# Nanobody design against an Mth938-like domain-containing protein

Target, an Mth938-like domain-containing protein from Methylophaga (possibly one domain of it): MKLSEEAVFEFNQIHSYDEQSVTVRQKNTQILKSYDLGFVLTPNQIIENIDVTNIQNLSADTLSALKALAPEVIIFATEAGLSFPLINMAKYFNEQGIGTEFMTLSSACHTYNLLLAEERSVVLLISP

Starting nanobody, numbered sequentially along the chain: QVQLVESGGGLVQAGGSLRLSCAASGSIFIIFHMGWYRQAPGKQRELVATIWGDGSTNYADSVKGRFTISRDNAKNTVYLQMNSLKPEDTAVYYCRHRARLGSEFGIYWGQGTQVTVSS

Structure prediction before any mutation:
Amino acid sequence: MKLSEEAVFEFNQIHSYDEQSVTVRQKNTQILKSYDLGFVLTPNQIIENIDVTNIQNLSADTLSALKALAPEVIIFATEAGLSFPLINMAKYFNEQGIGTEFMTLSSACHTYNLLLAEERSVVLLISP
Amino acid sequence: QVQLVESGGGLVQAGGSLRLSCAASGSIFIIFHMGWYRQAPGKQRELVATIWGDGSTNYADSVKGRFTISRDNAKNTVYLQMNSLKPEDTAVYYCRHRARLGSEFGIYWGQGTQVTVSS
């Protein structure tokens, strides 16, 4: 099995981050732009108009929007500890074949870029 | 076992059109993204177009504006509409899926379909 080294190579890539923002190298333009925490990042989209402020109680509309992205895995960048709401949300996605991971912003940004390099279909949810 | 079957290739005059199809058969699987690649004799396989689960598409610069990738989710089928064909488009076209079968993630390739564009 061979992967072309010239396959799709212009994705939304994380350039840097701090405690208040994430800087993305944008897919089409390659322009660096900083985004305040509280958004969803995929290799192909940046979704700012989405309520991710409380991951322990995401709305049905938000859950449906995440599902519609059809990811292999959703990474939740959060400082929230393990809880029944998070476990139940994970089960909701896992039962539909969607992986879930919960980690700090630092780990999430590194993991996102690693999965991006493997051409994985990843959704990164960044909670404020 | 997953098999990808391409169809719709053939001989066409420059300026013409073809529509390629790639159907997945075999066991149930989850498809994350689909794509078309092509390989001309003596050259490396190159990306033509991809379509992702969220509907996003990507195209090689050489085909932008002429080719359109689409999918029929109900049939697990991806299509490549090729318009304004050029002799340079002559190649074997392969479909590729990144997919999950049970607990295994994988990349699956079809056998290829020949597209020949005469001048």
């Amino acid at each position: 099995m061979k992967l072309s080294e010239e396959a799709v190579f212009e994705f939304n890539q994380i350039h840097s981050y701090d405690e208040q923002s994430v800087t993305v190298r944008q897919k089409n333009t390659q322009i660096l732009k900083s985004y305040d925490l509280g958004f969803v990042l995929t290799p192909n989209q940046i979704i700012e108009n989405i309520d991710v402020t409380n991951i322990q109680n995401l709305s049905a509309d938000t859950l449906s929007a995440l599902k519609a992205l059809a990811p292999e895995v959703i990474i939740f960048a959060t400082e929230a500890g393990l809880s029944f709401p998070l476990i139940n949300m994970a089960k909701y996605f896992n039962e539909q074949g969607i992986g879930t991971e919960f980690m700090t912003l630092s780990s999430a940004c590194h993991t996102y870029n690693l999965l991006l390099a493997e051409e994985r279909s990843v959704v990164l949810l960044i909670s404020p | 076992q997953v098999q990808l079957v391409e169809s719709g290739g053939g001989l066409v005059q420059a300026g013409g059109s073809l529509r390629l199809s790639c159907a997945a058969s075999g066991s149930i699987f989850i498809i994350f993204h689909m794509g078309w690649y092509r390989q001309a004799p003596g050259k490396q396989r190159e990306l033509v177009a991809t379509i992702w689960g969220d509907g996003s598409t990507n195209y090689a610069d050489s085909v932008k504006g002429r080719f359109t990738i689409s999918r029929d989710n109900a049939k697990n089928t991806v299509y490549l509409q090729m318009n304004s064909l050029k002799p340079e488009d002559t190649a074997v076209y392969y479909c590729r899926h990144r997919a999950r079968l049970g607990s295994e993630f994988g990349i699956y390739w079809g056998q290829g379909t020949q597209v020949t564009v005469s001048s």

All structures and binding effects here came from model predictions, and none was an experimental finding.

## Contacts from the three CDRs

Predicted binding strength for the R100G mutant was lower than for the template, at this point the starting nanobody. Arg100, in the binder's CDR3, had made a hydrogen bond to the backbone of Gly97 in a target loop. With glycine there, the mutant could not be placed on the target with confidence. Glycine has no side chain to offer that bond and also loosens a loop, and either effect may have contributed.

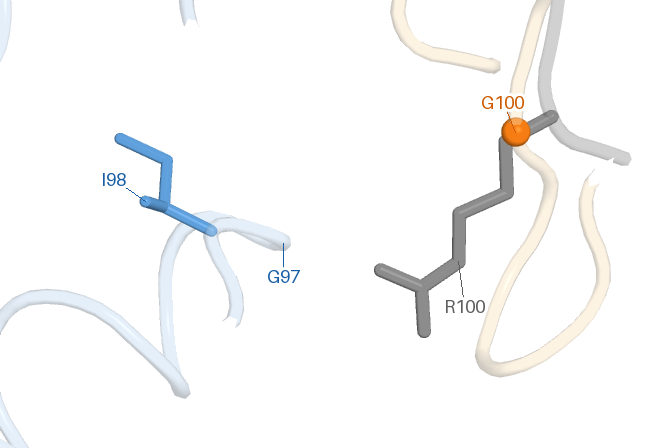
R100G near target Gly97 and Ile98, with the old side chain gray, the new one orange and target residues blue. Throughout, dashed lines are the polar contacts of just the one model drawn; some don't hold up in repeat predictions, and the text doesn't count them.

The D54F mutant was modelled as a worse binder than the template. Asp54 in CDR2 had formed a hydrogen bond with target Gln45 and rested against Leu69, but no reliable binding position emerged for the mutant. A phenyl ring cannot replace the carboxylate as a hydrogen bond partner, and it was probably too bulky for the spot.

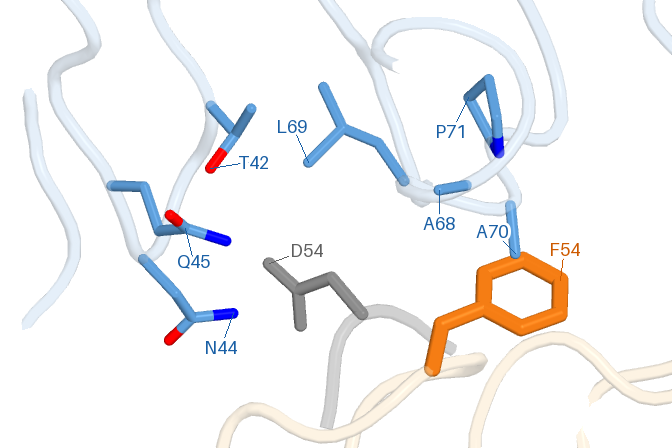
D54F laid onto the template's pose, near target residues including Gln45 and Leu69.

Next came H33P, which was predicted to hurt binding. His33 in CDR1 had been hydrogen-bonded to the backbone of target Glu119, and the mutant's placement was uncertain. Besides removing that bond, proline restricts the backbone and lacks an amide hydrogen, so it may have distorted this part of the binder.

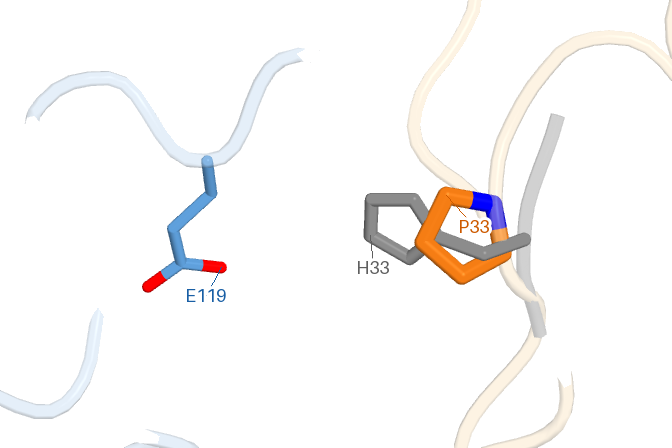
H33P laid onto the template's pose, beside target Glu119.

The W52M mutant was computed to bind less strongly than the template. Trp52 in CDR2 had lain against target Phe11, Pro43 and Ser121, bridging separate loops, and the methionine version gave no dependable model of the complex. Methionine is hydrophobic too, but its thin, flexible chain probably could not cover the same area as a broad indole ring.

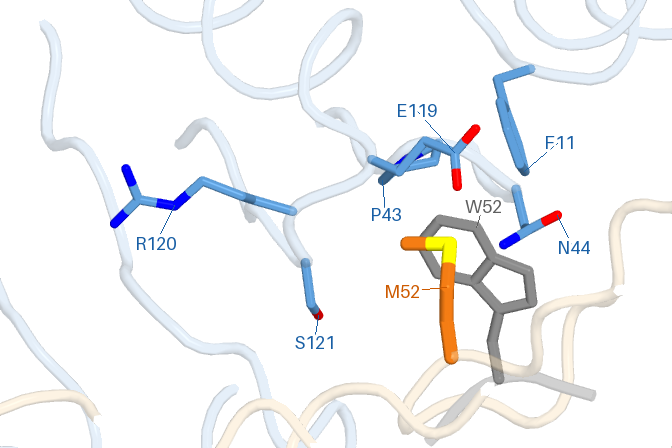
W52M among target residues including Phe11, Pro43 and Ser121.

For R100H, binding strength seemed lower than the template's in the prediction. As with glycine, the mutant had no convincing position on the target. Histidine can donate a hydrogen bond, but it is shorter than arginine and mostly uncharged, so it may have been unable to reach the backbone of target Gly97 in the same way.

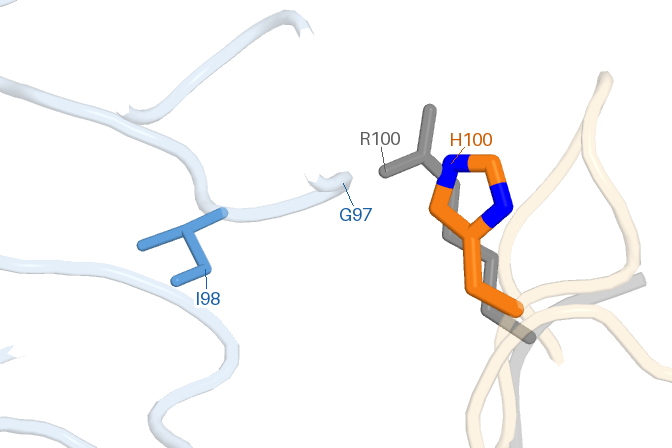
R100H near target Gly97 and Ile98.

The W52D mutant was a worse predicted binder than the template, and its placement was again unresolved. The swap put a small, charged group where the indole had met target Phe11, Pro43 and Ser121. Together with the methionine result, this suggested that the site needed a large, flat, nonpolar surface. The starting nanobody remained the template.

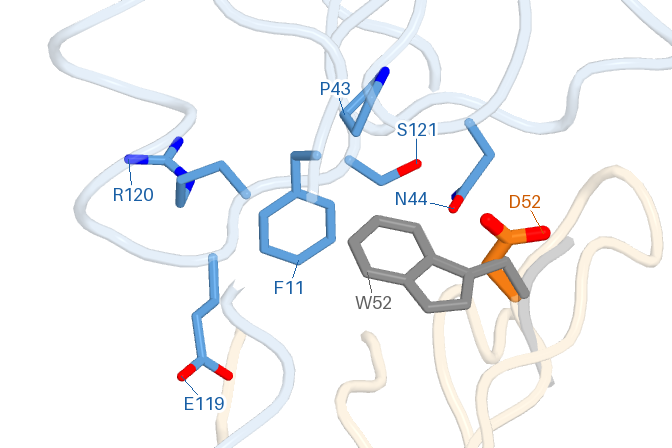
W52D laid onto the template's pose, near target residues including Phe11, Pro43 and Ser121.

## Around target Ser121 and Glu72

Turning to H33I, this swap greatly helped predicted binding. The histidine's hydrogen bond to the target Glu119 backbone disappeared, and Ile33 nestled against target Ser121 instead. Elsewhere in CDR1, binder Phe29 gained contact with Gln96 in a target helix. A compact hydrophobic side chain apparently suited the position better than a polar one, which also suggested that proline's problem had been its backbone geometry more than the missing bond. H33I was carried forward into the new template.

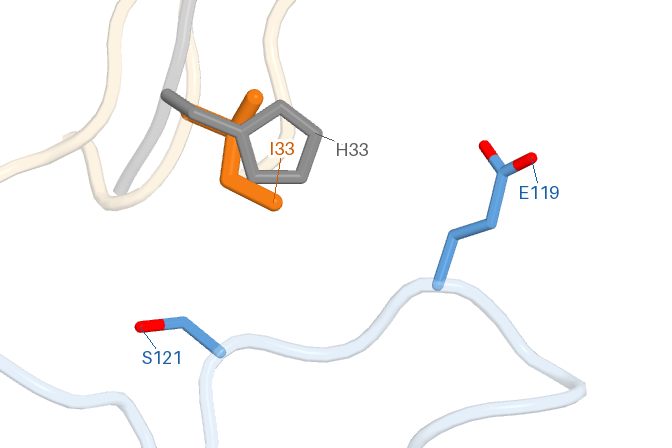
H33I beside target Glu119 and Ser121.

The F105V mutant was predicted to bind more strongly than this template. Phe105 in CDR3 had leaned against target Glu72, and Val105 kept that contact, while binder Trp52 gained one with target Arg120. The smaller side chain may have let the surfaces settle together more closely, though the contacts did not establish this. The template now carried both H33I and F105V.

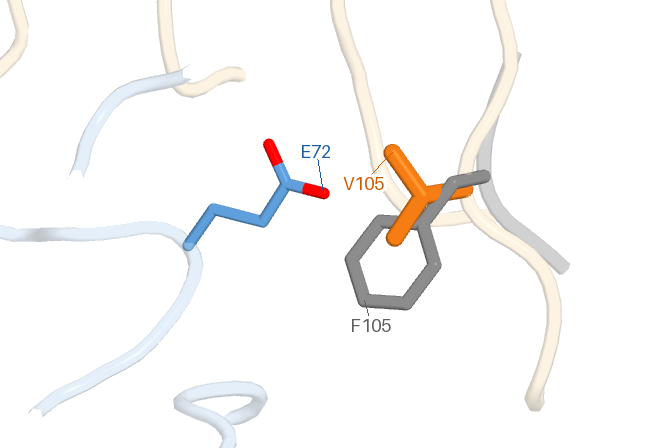
F105V beside target Glu72.

Computed binding strength for F32Y was about level with the template. Tyr32 in CDR1 kept the phenylalanine's contacts with target Pro71 and Glu72, and its hydroxyl allowed a new hydrogen bond to the target Gly97 backbone. However, binder Trp52 lost contact with target Arg120, and binder Arg100 no longer lay snugly against Gly97. Gains and losses may have cancelled, and the swap was not kept.

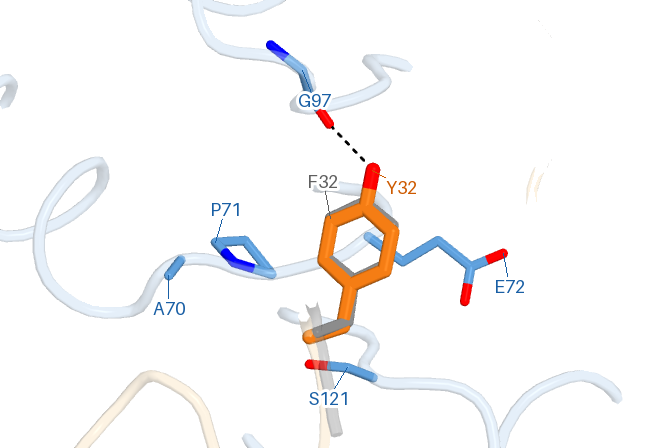
F32Y near target Ala70, Pro71, Glu72, Gly97 and Ser121.

## Along CDR2 and CDR3

The G53A mutant was modelled as about as good a binder as the template. Gly53 in CDR2 had only grazed target Ala68, Leu69 and Ala70, and alanine still brushed Leu69 and Ala70. The extra methyl group seemed to fit without adding anything useful. Binder Trp52 again lost its contact with target Arg120, so that contact was probably not decisive by itself. Gly53 stayed.

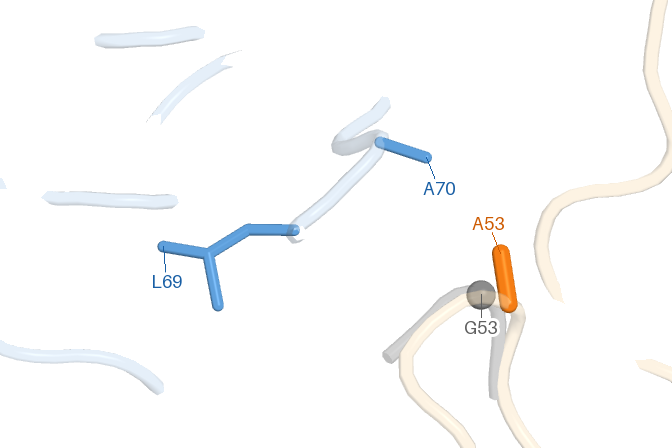
G53A beside target Leu69 and Ala70.

As for T57H, it hurt binding in the prediction. Thr57 in CDR2 had made only glancing contact with target Lys27, and His57 had no lasting contact with the target. So small a change at the interface did not explain the result. The branched threonine may have helped hold the local backbone in shape, but the cause was unclear.

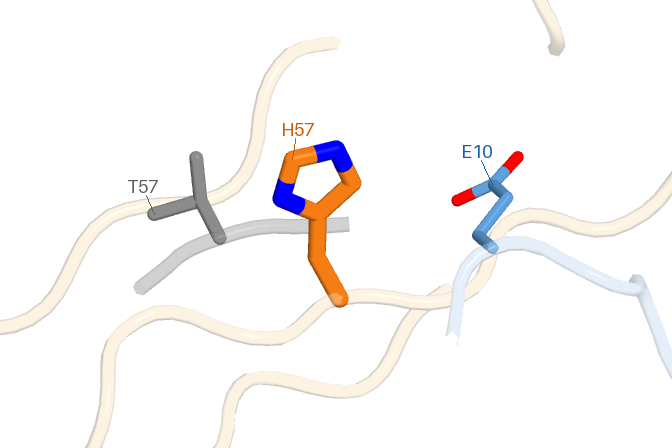
T57H near target Glu10.

The L101V mutant was expected to bind about as strongly as the template. Neither leucine nor valine at this CDR3 position stayed in contact with the target, so shortening the side chain plausibly left the interface undisturbed. The template kept Leu101.

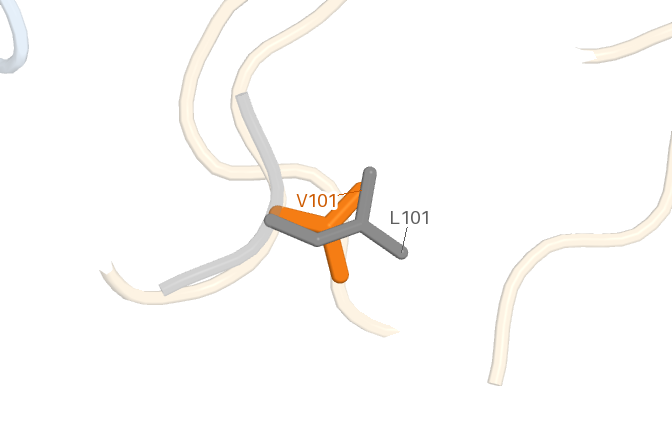
L101V, with no target residue close enough to be drawn.

Predicted binding strength for R100H, now tried alongside Ile33 and Val105, was lower than for the template. This time the mutant could be placed on the target. His100 still lay against target Gly97 but lacked the arginine's hydrogen bond to its backbone. Binder Phe29 gained contact with target Glu95, and binder Ile30 with target Ala70, without making up the difference. This supported the inference that arginine's long reach to the backbone mattered.

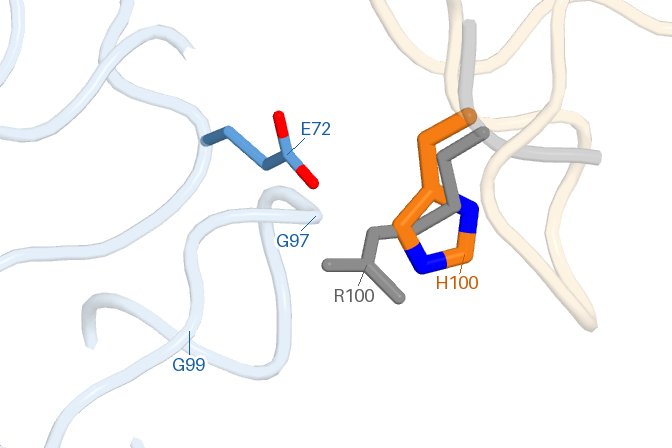
R100H near target Glu72, Gly97 and Gly99.

The Y59A mutant came out as roughly as good a predicted binder as the template. Tyr59 in CDR2 had just skimmed target Phe9, whereas alanine made no steady contact, and neighbouring Asn58 lost its contact with target Phe11. Removing a whole aromatic ring at little cost suggested that it lay at the margin of the interface. The swap was not adopted.

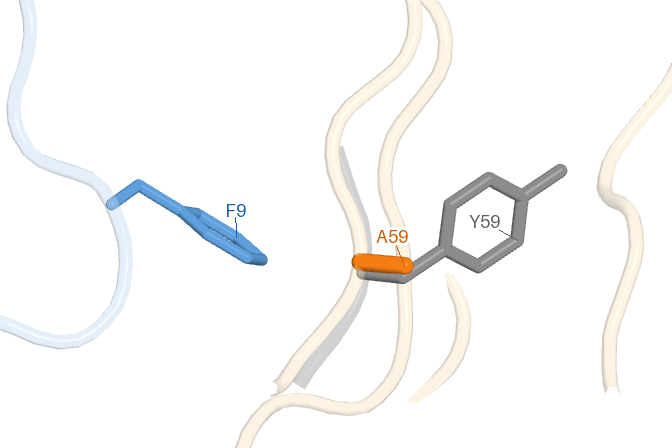
Y59A near target Phe9.

## Beside target Glu119

Then came I33R, which severely hurt predicted binding. Arg33 exchanged the isoleucine's contact with target Ser121 for a salt bridge with target Glu119 and a hydrogen bond to its backbone. Meanwhile binder Trp52 lost contact with target Arg120, Asn58 lost its hydrogen bond to target Lys27, and Val105 came away from target Glu72. The long side chain probably pushed the surfaces out of register, and a charge is costly to strip of water. An attractive new salt bridge did not compensate, and Ile33 stayed.

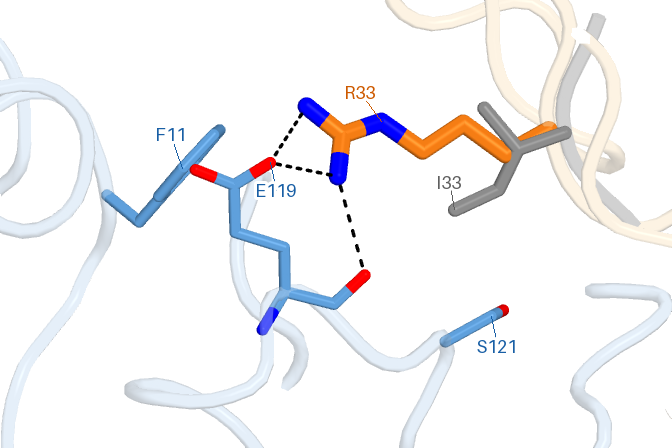
I33R near target Phe11, Glu119 and Ser121.

## The whole interface

The best design was the starting nanobody with H33I and F105V. It was predicted to bind far better than the start, although its interface was modelled with only moderate confidence.

Final sequence: QVQLVESGGGLVQAGGSLRLSCAASGSIFIIFIMGWYRQAPGKQRELVATIWGDGSTNYADSVKGRFTISRDNAKNTVYLQMNSLKPEDTAVYYCRHRARLGSEVGIYWGQGTQVTVSS

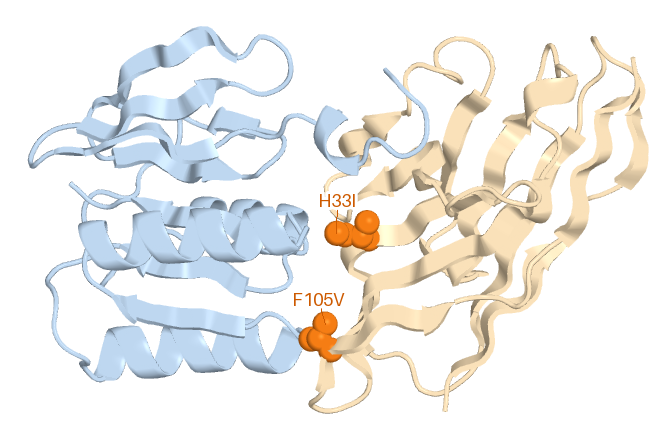
The final complex, with the target pale blue, the binder pale orange and side chains that differ from the start as orange spheres.

## What the target wants from a binder

The predictions favored a compact hydrophobic side chain at binder position 33, against target Ser121, and valine over phenylalanine at 105, against Glu72. They favored the broad ring of Trp52 across target Phe11, Pro43, Arg120 and Ser121, the small polar Asp54 at Gln45 and Leu69, and the long hydrogen bond donor Arg100 at the Gly97 backbone. Either phenylalanine or tyrosine served at position 32, against target Pro71 and Glu72.

The final model also had a salt bridge from binder Arg98 to target Glu72, a hydrogen bond from Asn58 to target Lys27, and binder Phe29 and Ile30 against target Gly97, but none of these binder residues was varied. Positions 53, 59 and 101 tolerated the swaps tried without any predicted gain.

The predictions disfavored proline or arginine at 33, methionine or aspartate at 52, phenylalanine at 54, histidine at 57, and glycine or histidine at 100. Added polar bonds were no guarantee of stronger predicted binding, and near the target's Glu119 to Ser121 loop a close nonpolar fit appeared to matter more than pairing charges.